# Reshaping a minibinder against NADH dehydrogenase subunit C

The target was NADH dehydrogenase subunit C from the TACK group, possibly one domain of it: MRIEDLKIKIEDELKGIAEISVREPNVIDVKVSRDKIVEVAEKLKRMGFDHVKSVTAVDYPGERFEVVYVASSYEASLSYFLVSLRTSLPYDDPRMSSLLSVWPSVLYQEHEEHDLMGIEFEGNPRMGERLLLPESYEGIPPLRKEFKVRVEGIDA

The starting design was an 82-residue minibinder with two helices: MTISEEYEYKIQVYKALARFLRRNIRLNERELRELKASGASEEEIRRRRKLIRELSAARRMTLQALQRARRELMDHEMQQQQ

Predicted complex (target, then binder):
């Protein structure tokens, strides 16, 4: 299957819900509002994207967070493709539904992003626990870009 | 961002957190020594030791996450060369 054929299949399934593009030779970007991300994730899983390789929250200071789930497939016909499922969250209300119900493997990775960036993943049972910082530590999550050491530690 | 750039971002985030945690562990170890030298209560000393253990555990987990992110970047880049 060519990436253009896969793009068309995904566009047909997600018509009117998500913006679909090809950014890298084997990667399809799927951009969706946080209100529809669970529905889109379920559709992607049914199409064969049954595994999440990574969850990354990107901090755009004073503007938004972008949460990225990189999904892949164990099916031979899809194994060379990745889907980059993306949603934007308001900086002052960084919450979304957890994708745990779709991909159980995201349990730990969503917890990490919650602890690092302060994003709430509703429905992930780990949201009440600190993973990387003690409960007695209060303050700005240390990995947002307003945390100066983090900004200076990221070399281009 | 590309997927490689997102992995690189994640690596830098974990590196920064690990440095932050190491600094906080060192500061709390200094505070613990000062509490002992000043004759602070056993409860104060115990609370400080507990915080150091928790920060140390957080740092170990951060370093494991860093190692995983580096492996994922390497695997992705090798796949891209096919």
């Amino acid at each position: 299957m060519r990436i253009e054929d896969l793009k068309i299949k995904i566009e047909d399934e997600l018509k009117g819900i998500a913006e679909i593009s090809v950014r890298e030779p084997n990667v399809i970007d799927v951009k969706v509002s946080r209100d529809k991300i669970v529905e889109v994730a379920e559709k992607l899983k049914r199409m064969g994207f049954d595994h999440v390789k990574s969850v990354t929250a990107v901090d755009y200071p004073g503007e938004r967070f972008e949460v990225v789930y990189v999904a892949s497939s164990y099916e031979a016909s899809l194994s060379y493709f990745l889907v980059s499922l993306r949603t934007s969250l308001p900086y002052d209300d960084p919450r979304m539904s957890s994708l745990l119900s779709v991909w159980p493997s995201v349990l730990y990775q969503e917890h990490e992003e919650h602890d690092l960036m302060g994003i709430e993943f509703e429905g992930n049972p780990r949201m009440g626990e600190r993973l990387l910082l003690p409960e007695s530590y209060e303050g700005i999550p240390p990995l947002r870009k307003e945390f100066k050491v983090r900004v200076e530690g990221i070399d281009a | 961002m590309t997927i490689s750039e997102e992995y690189e971002y994640k690596i830098q985030v974990y590196k920064a957190l690990a440095r932050f945690l190491r600094r906080n562990i060192r500061l709390n170890e200094r505070e613990l020594r000062e509490l002992k030298a000043s004759g602070a209560s056993e409860e104060e000393i115990r609370r400080r030791r507990k915080l150091i253990r928790e920060l140390s555990a957080a740092r170990r987990m951060t370093l494991q996450a860093l190692q995983r992110a580096r492996r994922e970047l390497m695997d992705h880049e090798m796949q891209q060369q096919q």

The binder's first helix lay across target strand residues V27, V58, V68 and V70, then reached a hydrophobic patch around target L132, P142, L143 and F147. Its second helix met target L131, P134 and E112.

Structures and outcomes here were computed, not measured, so every verdict on binding is a prediction from a modeled interface. Each mutant was built on and compared with the reference, the best design up to that point. Residues belong to the binder unless marked as the target's.

1. The first mutant was Y7R/Y9F/A16T, and the predicted verdict was weaker binding. Y7 had rested against target S54, and the hydroxyl of Y9 had hydrogen-bonded to the backbone of target D59. Phenylalanine lacks that hydroxyl, but the mutant could not be placed reliably, leaving the cause open.

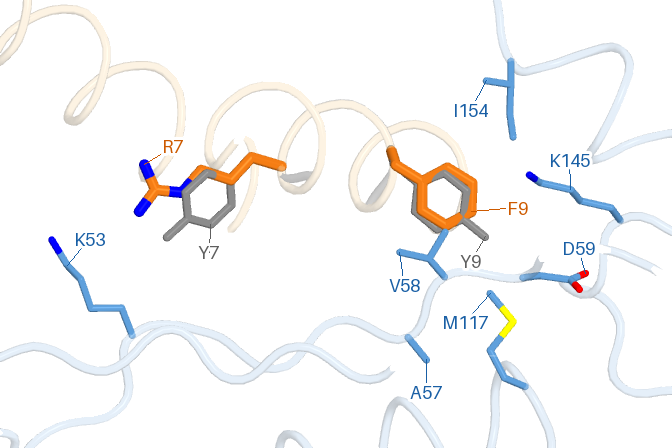
Y9F and Y7R overlaid on the reference pose near target K53, V58 and D59, with old side chains gray, new ones orange and target residues blue. Here and below, any dashes link polar atoms that lie close in one sampled model; the discussion ignores those that don't recur across predictions.

2. L21W/A58D was a predicted loss for binding. A58 had sat against target L132, while L21 grazed target L132 and L133. No dependable pose emerged; a charge or a bulky ring may have fitted this hydrophobic loop poorly.

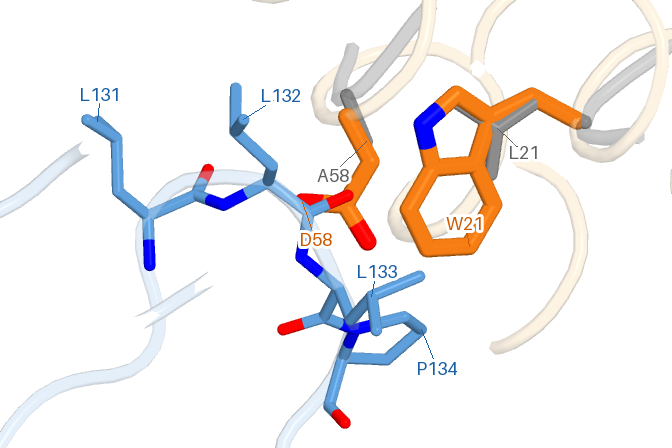
A58D and L21W overlaid on the reference pose near target L132 and L133.

3. With E6N/K10L/L21M, the binder was expected to grip more loosely than the reference. E6 had formed a salt bridge with target R86, and K10 a hydrogen bond to the backbone of target V55. Both charges were removed, but the pose was too uncertain to assign blame.

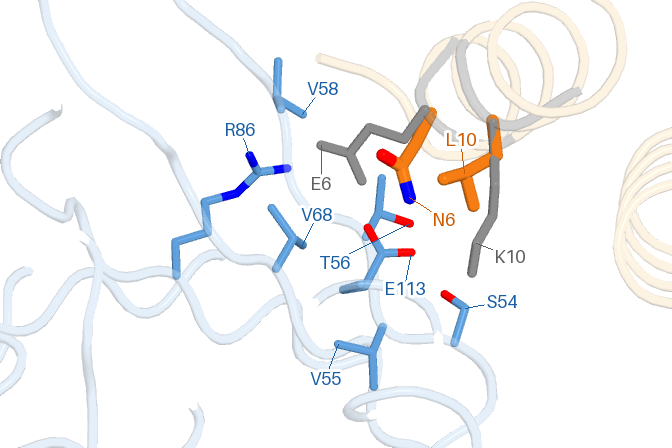
K10L and E6N overlaid on the reference pose near target V55 and R86.

4. Next came Y9F/V13I/L17W, and modeled binding held steady. The larger W17 reached target L116, L133 and F147 and hydrogen-bonded to the backbone of target L132. F9 lost the bond to target D59 and some packing disappeared elsewhere, so gains and losses may have canceled.

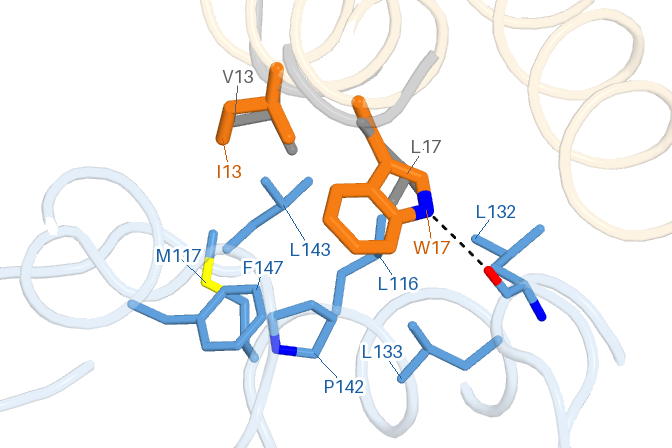
L17W and V13I beside target L132, P142 and L143.

5. The model estimated that E6L/F20Y boosted binding. L6 gave up the salt bridge to target R86 but packed against target T56 as well as V68, while Y20 made less contact than F20 had. Leucine plausibly suited that strand surface, though neither change was tested alone. This became the reference.

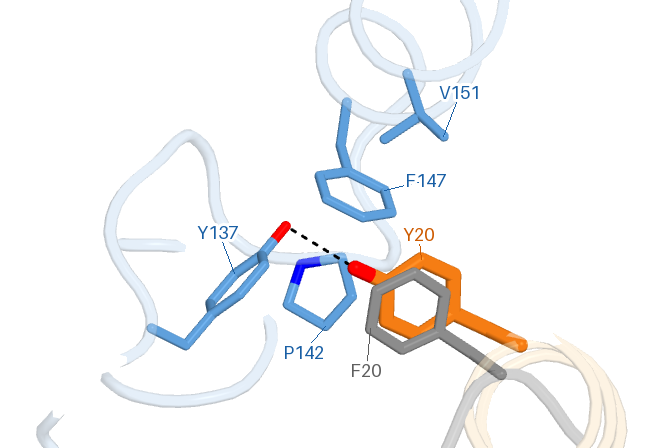
F20Y beside target Y137 and F147.

6. For E54M/A65P, the predicted verdict was stronger binding. M54 offered target P134 a nonpolar partner in place of a charge, and P65 settled against target E112, although proline usually strains a helix. K10 also gained a hydrogen bond to target Q109. Both changes were kept.

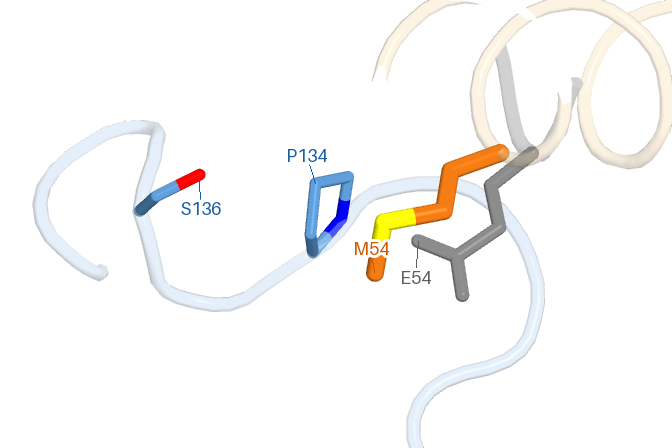
E54M beside target P134 and S136.

7. E72V/Q79R was a computed loss for binding. V72 dropped the salt bridge that E72 had made with target K53, while R79 brought a positive charge near that same lysine. Removing attraction and adding repulsion together may explain the result.

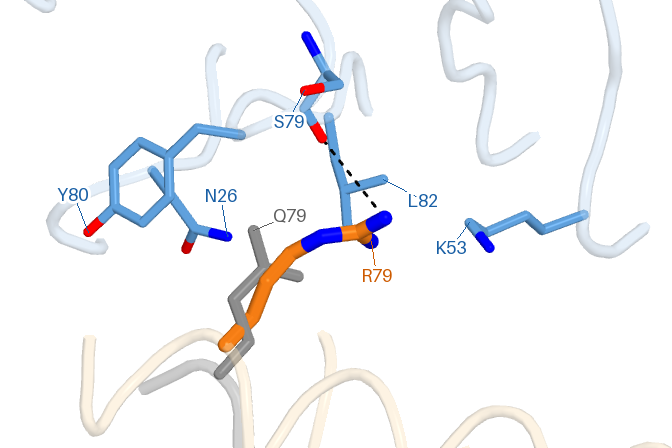
Q79R beside target K53, S79 and Y80.

8. With S4T/D75E/Q79R, the binder was expected to grip about as tightly as the reference. The longer E75 reached target K53 to form a salt bridge, perhaps offsetting the repulsion from R79. T4 only brushed target E24.

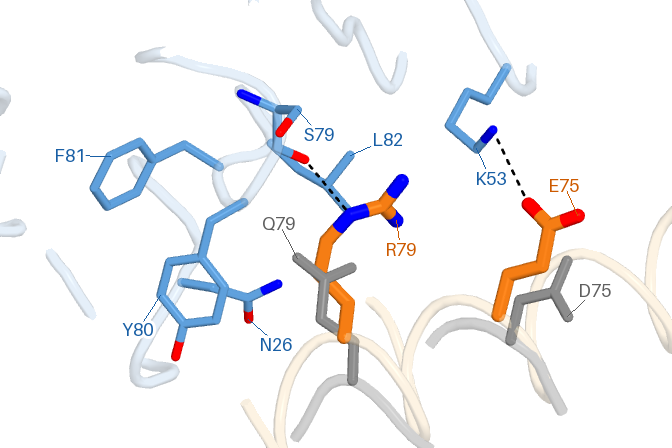
Q79R and D75E beside target K53 and Y80.

9. E8I/Y20W/L55A was tried, and binding stayed level in the model. W20 kept contact with target Y137 and exchanged target F147 for V149. The small A55 lost leucine's contact with target Y137, and position 8 remained off the interface.

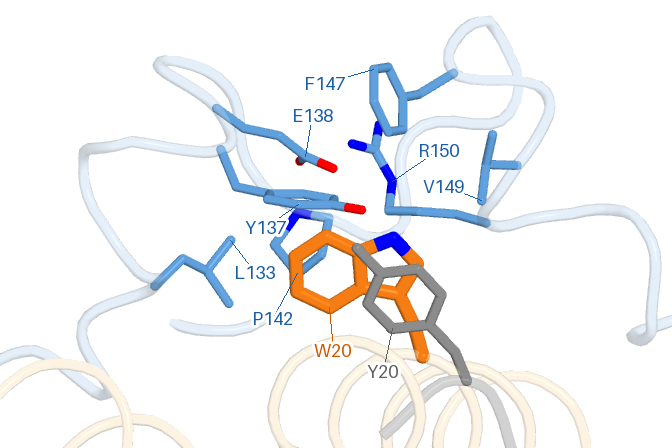
Y20W beside target Y137, F147 and V149.

10. The model estimated that E5D/K10H diminished binding. In the reference, K10 hydrogen-bonded to target V55 and Q109 and formed a salt bridge with target E113. Histidine, shorter and mostly uncharged, managed only packing on target T56 and a hydrogen bond to target E113. Position 5 made no lasting contact, so K10H was the likelier cause.

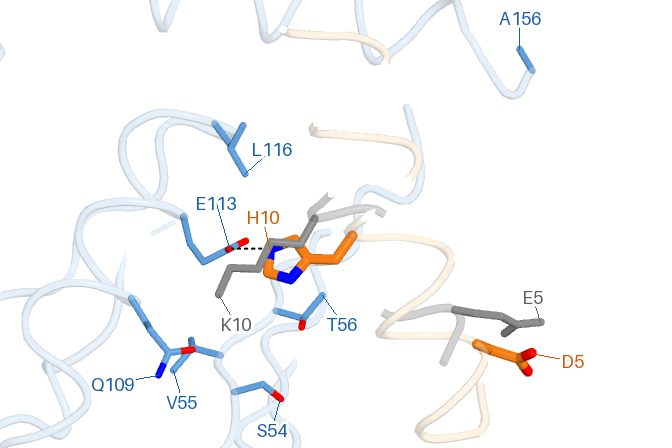
K10H and E5D with target T56, Q109 and E113.

11. For S4T/Q79R, the predicted verdict was neutral. R79 again sat near target K53, but still packed against target Y80 and hydrogen-bonded to the backbone of target S79. This matched the outcome of mutant 8, suggesting that D75E had added little there.

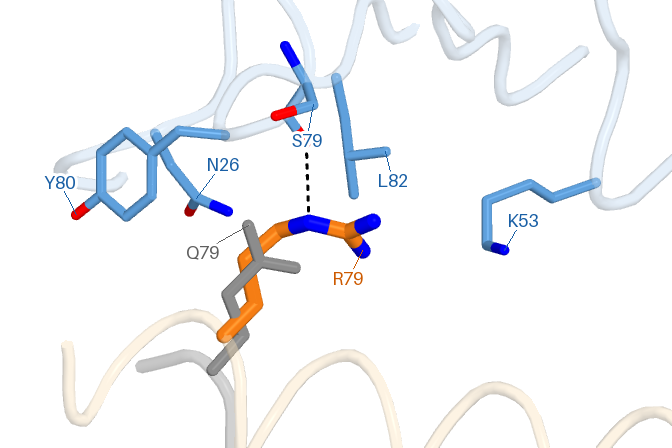
Q79R beside target K53, S79 and Y80.

12. Q12R/V13F/R68F was a predicted loss for binding. F13 spread from target L116 to M117, F147 and V151, and R12 reached target I154. However, F68 lost the salt bridge to target E112, and K10 lost its links to target Q109 and E113. The added packing apparently could not compensate.

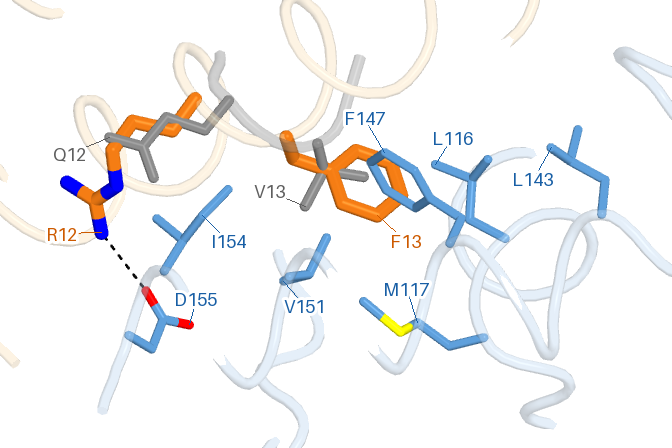
V13F and Q12R beside target M117, F147 and I154.

13. With I3V/Y20I/R68Y, the expected grip was about that of the reference. V3 preserved the backbone hydrogen bond to target E24, while I20 lost most of the aromatic ring's packing. Y68 traded the salt bridge with target E112 for a bond to the backbone of target K53, suggesting that bridge was replaceable.

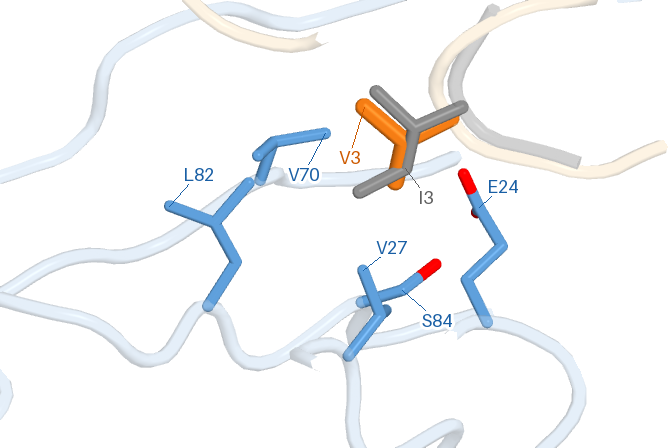
I3V beside target E24, V27 and V70.

14. Next came V13M/K36I/P65G, and modeled binding dropped. M13 touched target L143 instead of L116, and position 36 stayed clear of the target. G65 lost contact with target E112, and both K10 and R68 let go of target Q109. Flexible glycine may have loosened this region.

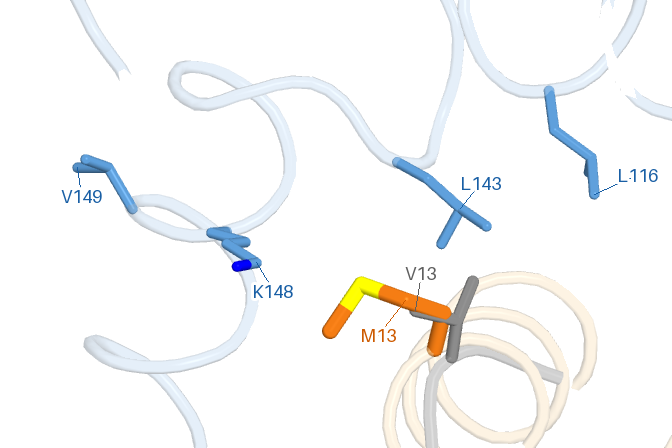
V13M beside target L116 and L143.

15. The model estimated that S4T/V13D/E72V improved binding. D13 formed a salt bridge with target K148, which valine could not do, and T4 hydrogen-bonded to target E24. V72 packed against target K53 in place of the old salt bridge. The pose also shifted, so no single change could take the credit. All three were carried forward.

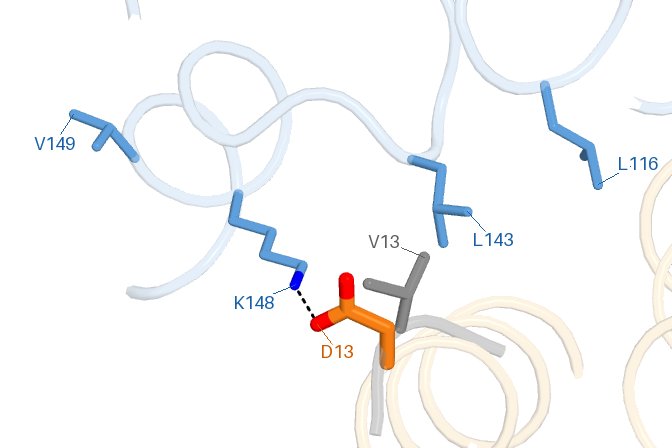
V13D beside target L143 and K148.

16. For L51T/M54L/D75E, the predicted verdict was stronger binding. Where M54 had touched only target P134, the branched L54 also reached target L132 and L133, plausibly a better fit to that hydrophobic loop. T51 stayed against target P134, and E75 kept a salt bridge to target K53 that D75 had by then acquired. This became the reference.

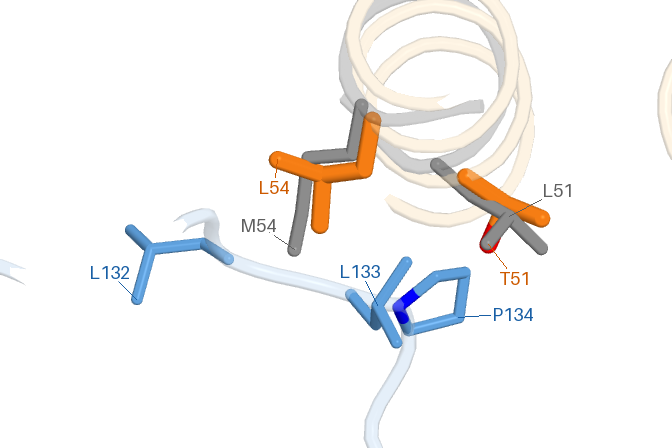
M54L and L51T beside target L132, L133 and P134.

17. L17V/R23L was a large predicted loss for binding. The shorter V17 kept target L143 but no longer reached target P142, and Y20 lost its hydrogen bond to target Y137 and its packing on target F147. Position 23 had no stable contact, pointing to lost reach at 17 as the likelier cause.

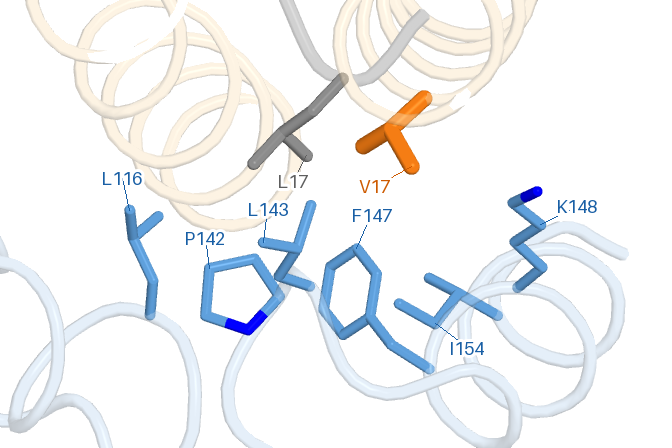
L17V beside target P142, L143 and F147.

18. With L6N/E75A, the binder was expected to grip far more loosely. Polar asparagine replaced the leucine that had covered target T56 and V68, and alanine could not pair with target K53. Either could have mattered, and the model offered no trustworthy pose to separate them.

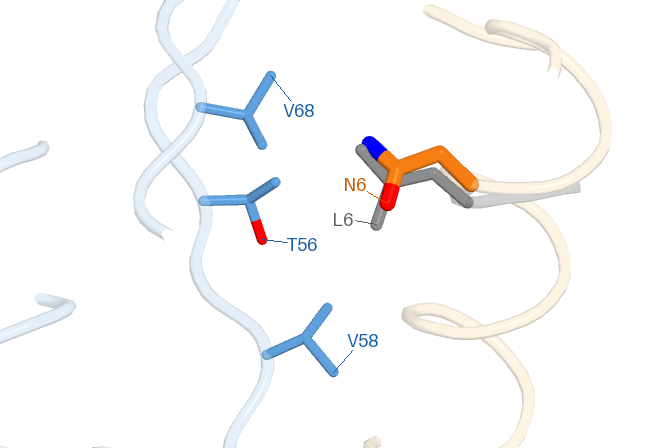
L6N overlaid on the reference pose near target T56, V58 and V68.

The best design was mutant 16, predicted to bind far better than the start: MTITELYEYKIQDYKALARYLRRNIRLNERELRELKASGASEEEIRRRRKTIRLLSAARRMTLQPLQRARRVLMEHEMQQQQ

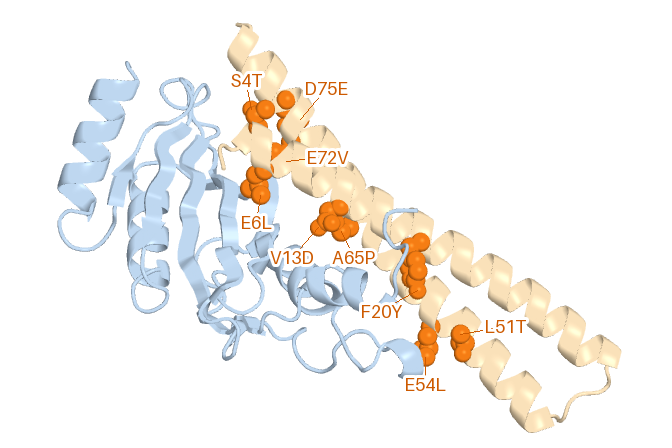
The final complex, with the target pale blue, the binder pale orange and side chains that differ from the start as orange spheres.

Against this target, the predictions favored hydrophobic side chains with enough reach: leucine at 6 on target T56 and V68, at 17 on target P142 and L143, and at 54 on target L132 through P134. I3, Y7, Y20 and P65 added packing, although mutants with substitutes at 3 and 20 held level.

Around these, the predictions favored complementary polar groups: lysine at 10 for hydrogen bonding to the target's backbone, aspartate at 13 facing target K148, an acid at 75 facing target K53, and threonine at 4 beside target E24. Because changes always came in groups, these preferences remain inferences.

The predictions disfavored mutants that shortened L17, replaced K10, or placed asparagine at 6, aspartate at 58 or glycine at 65. They also argued against adding a positive charge near target K53 while removing its acidic partner.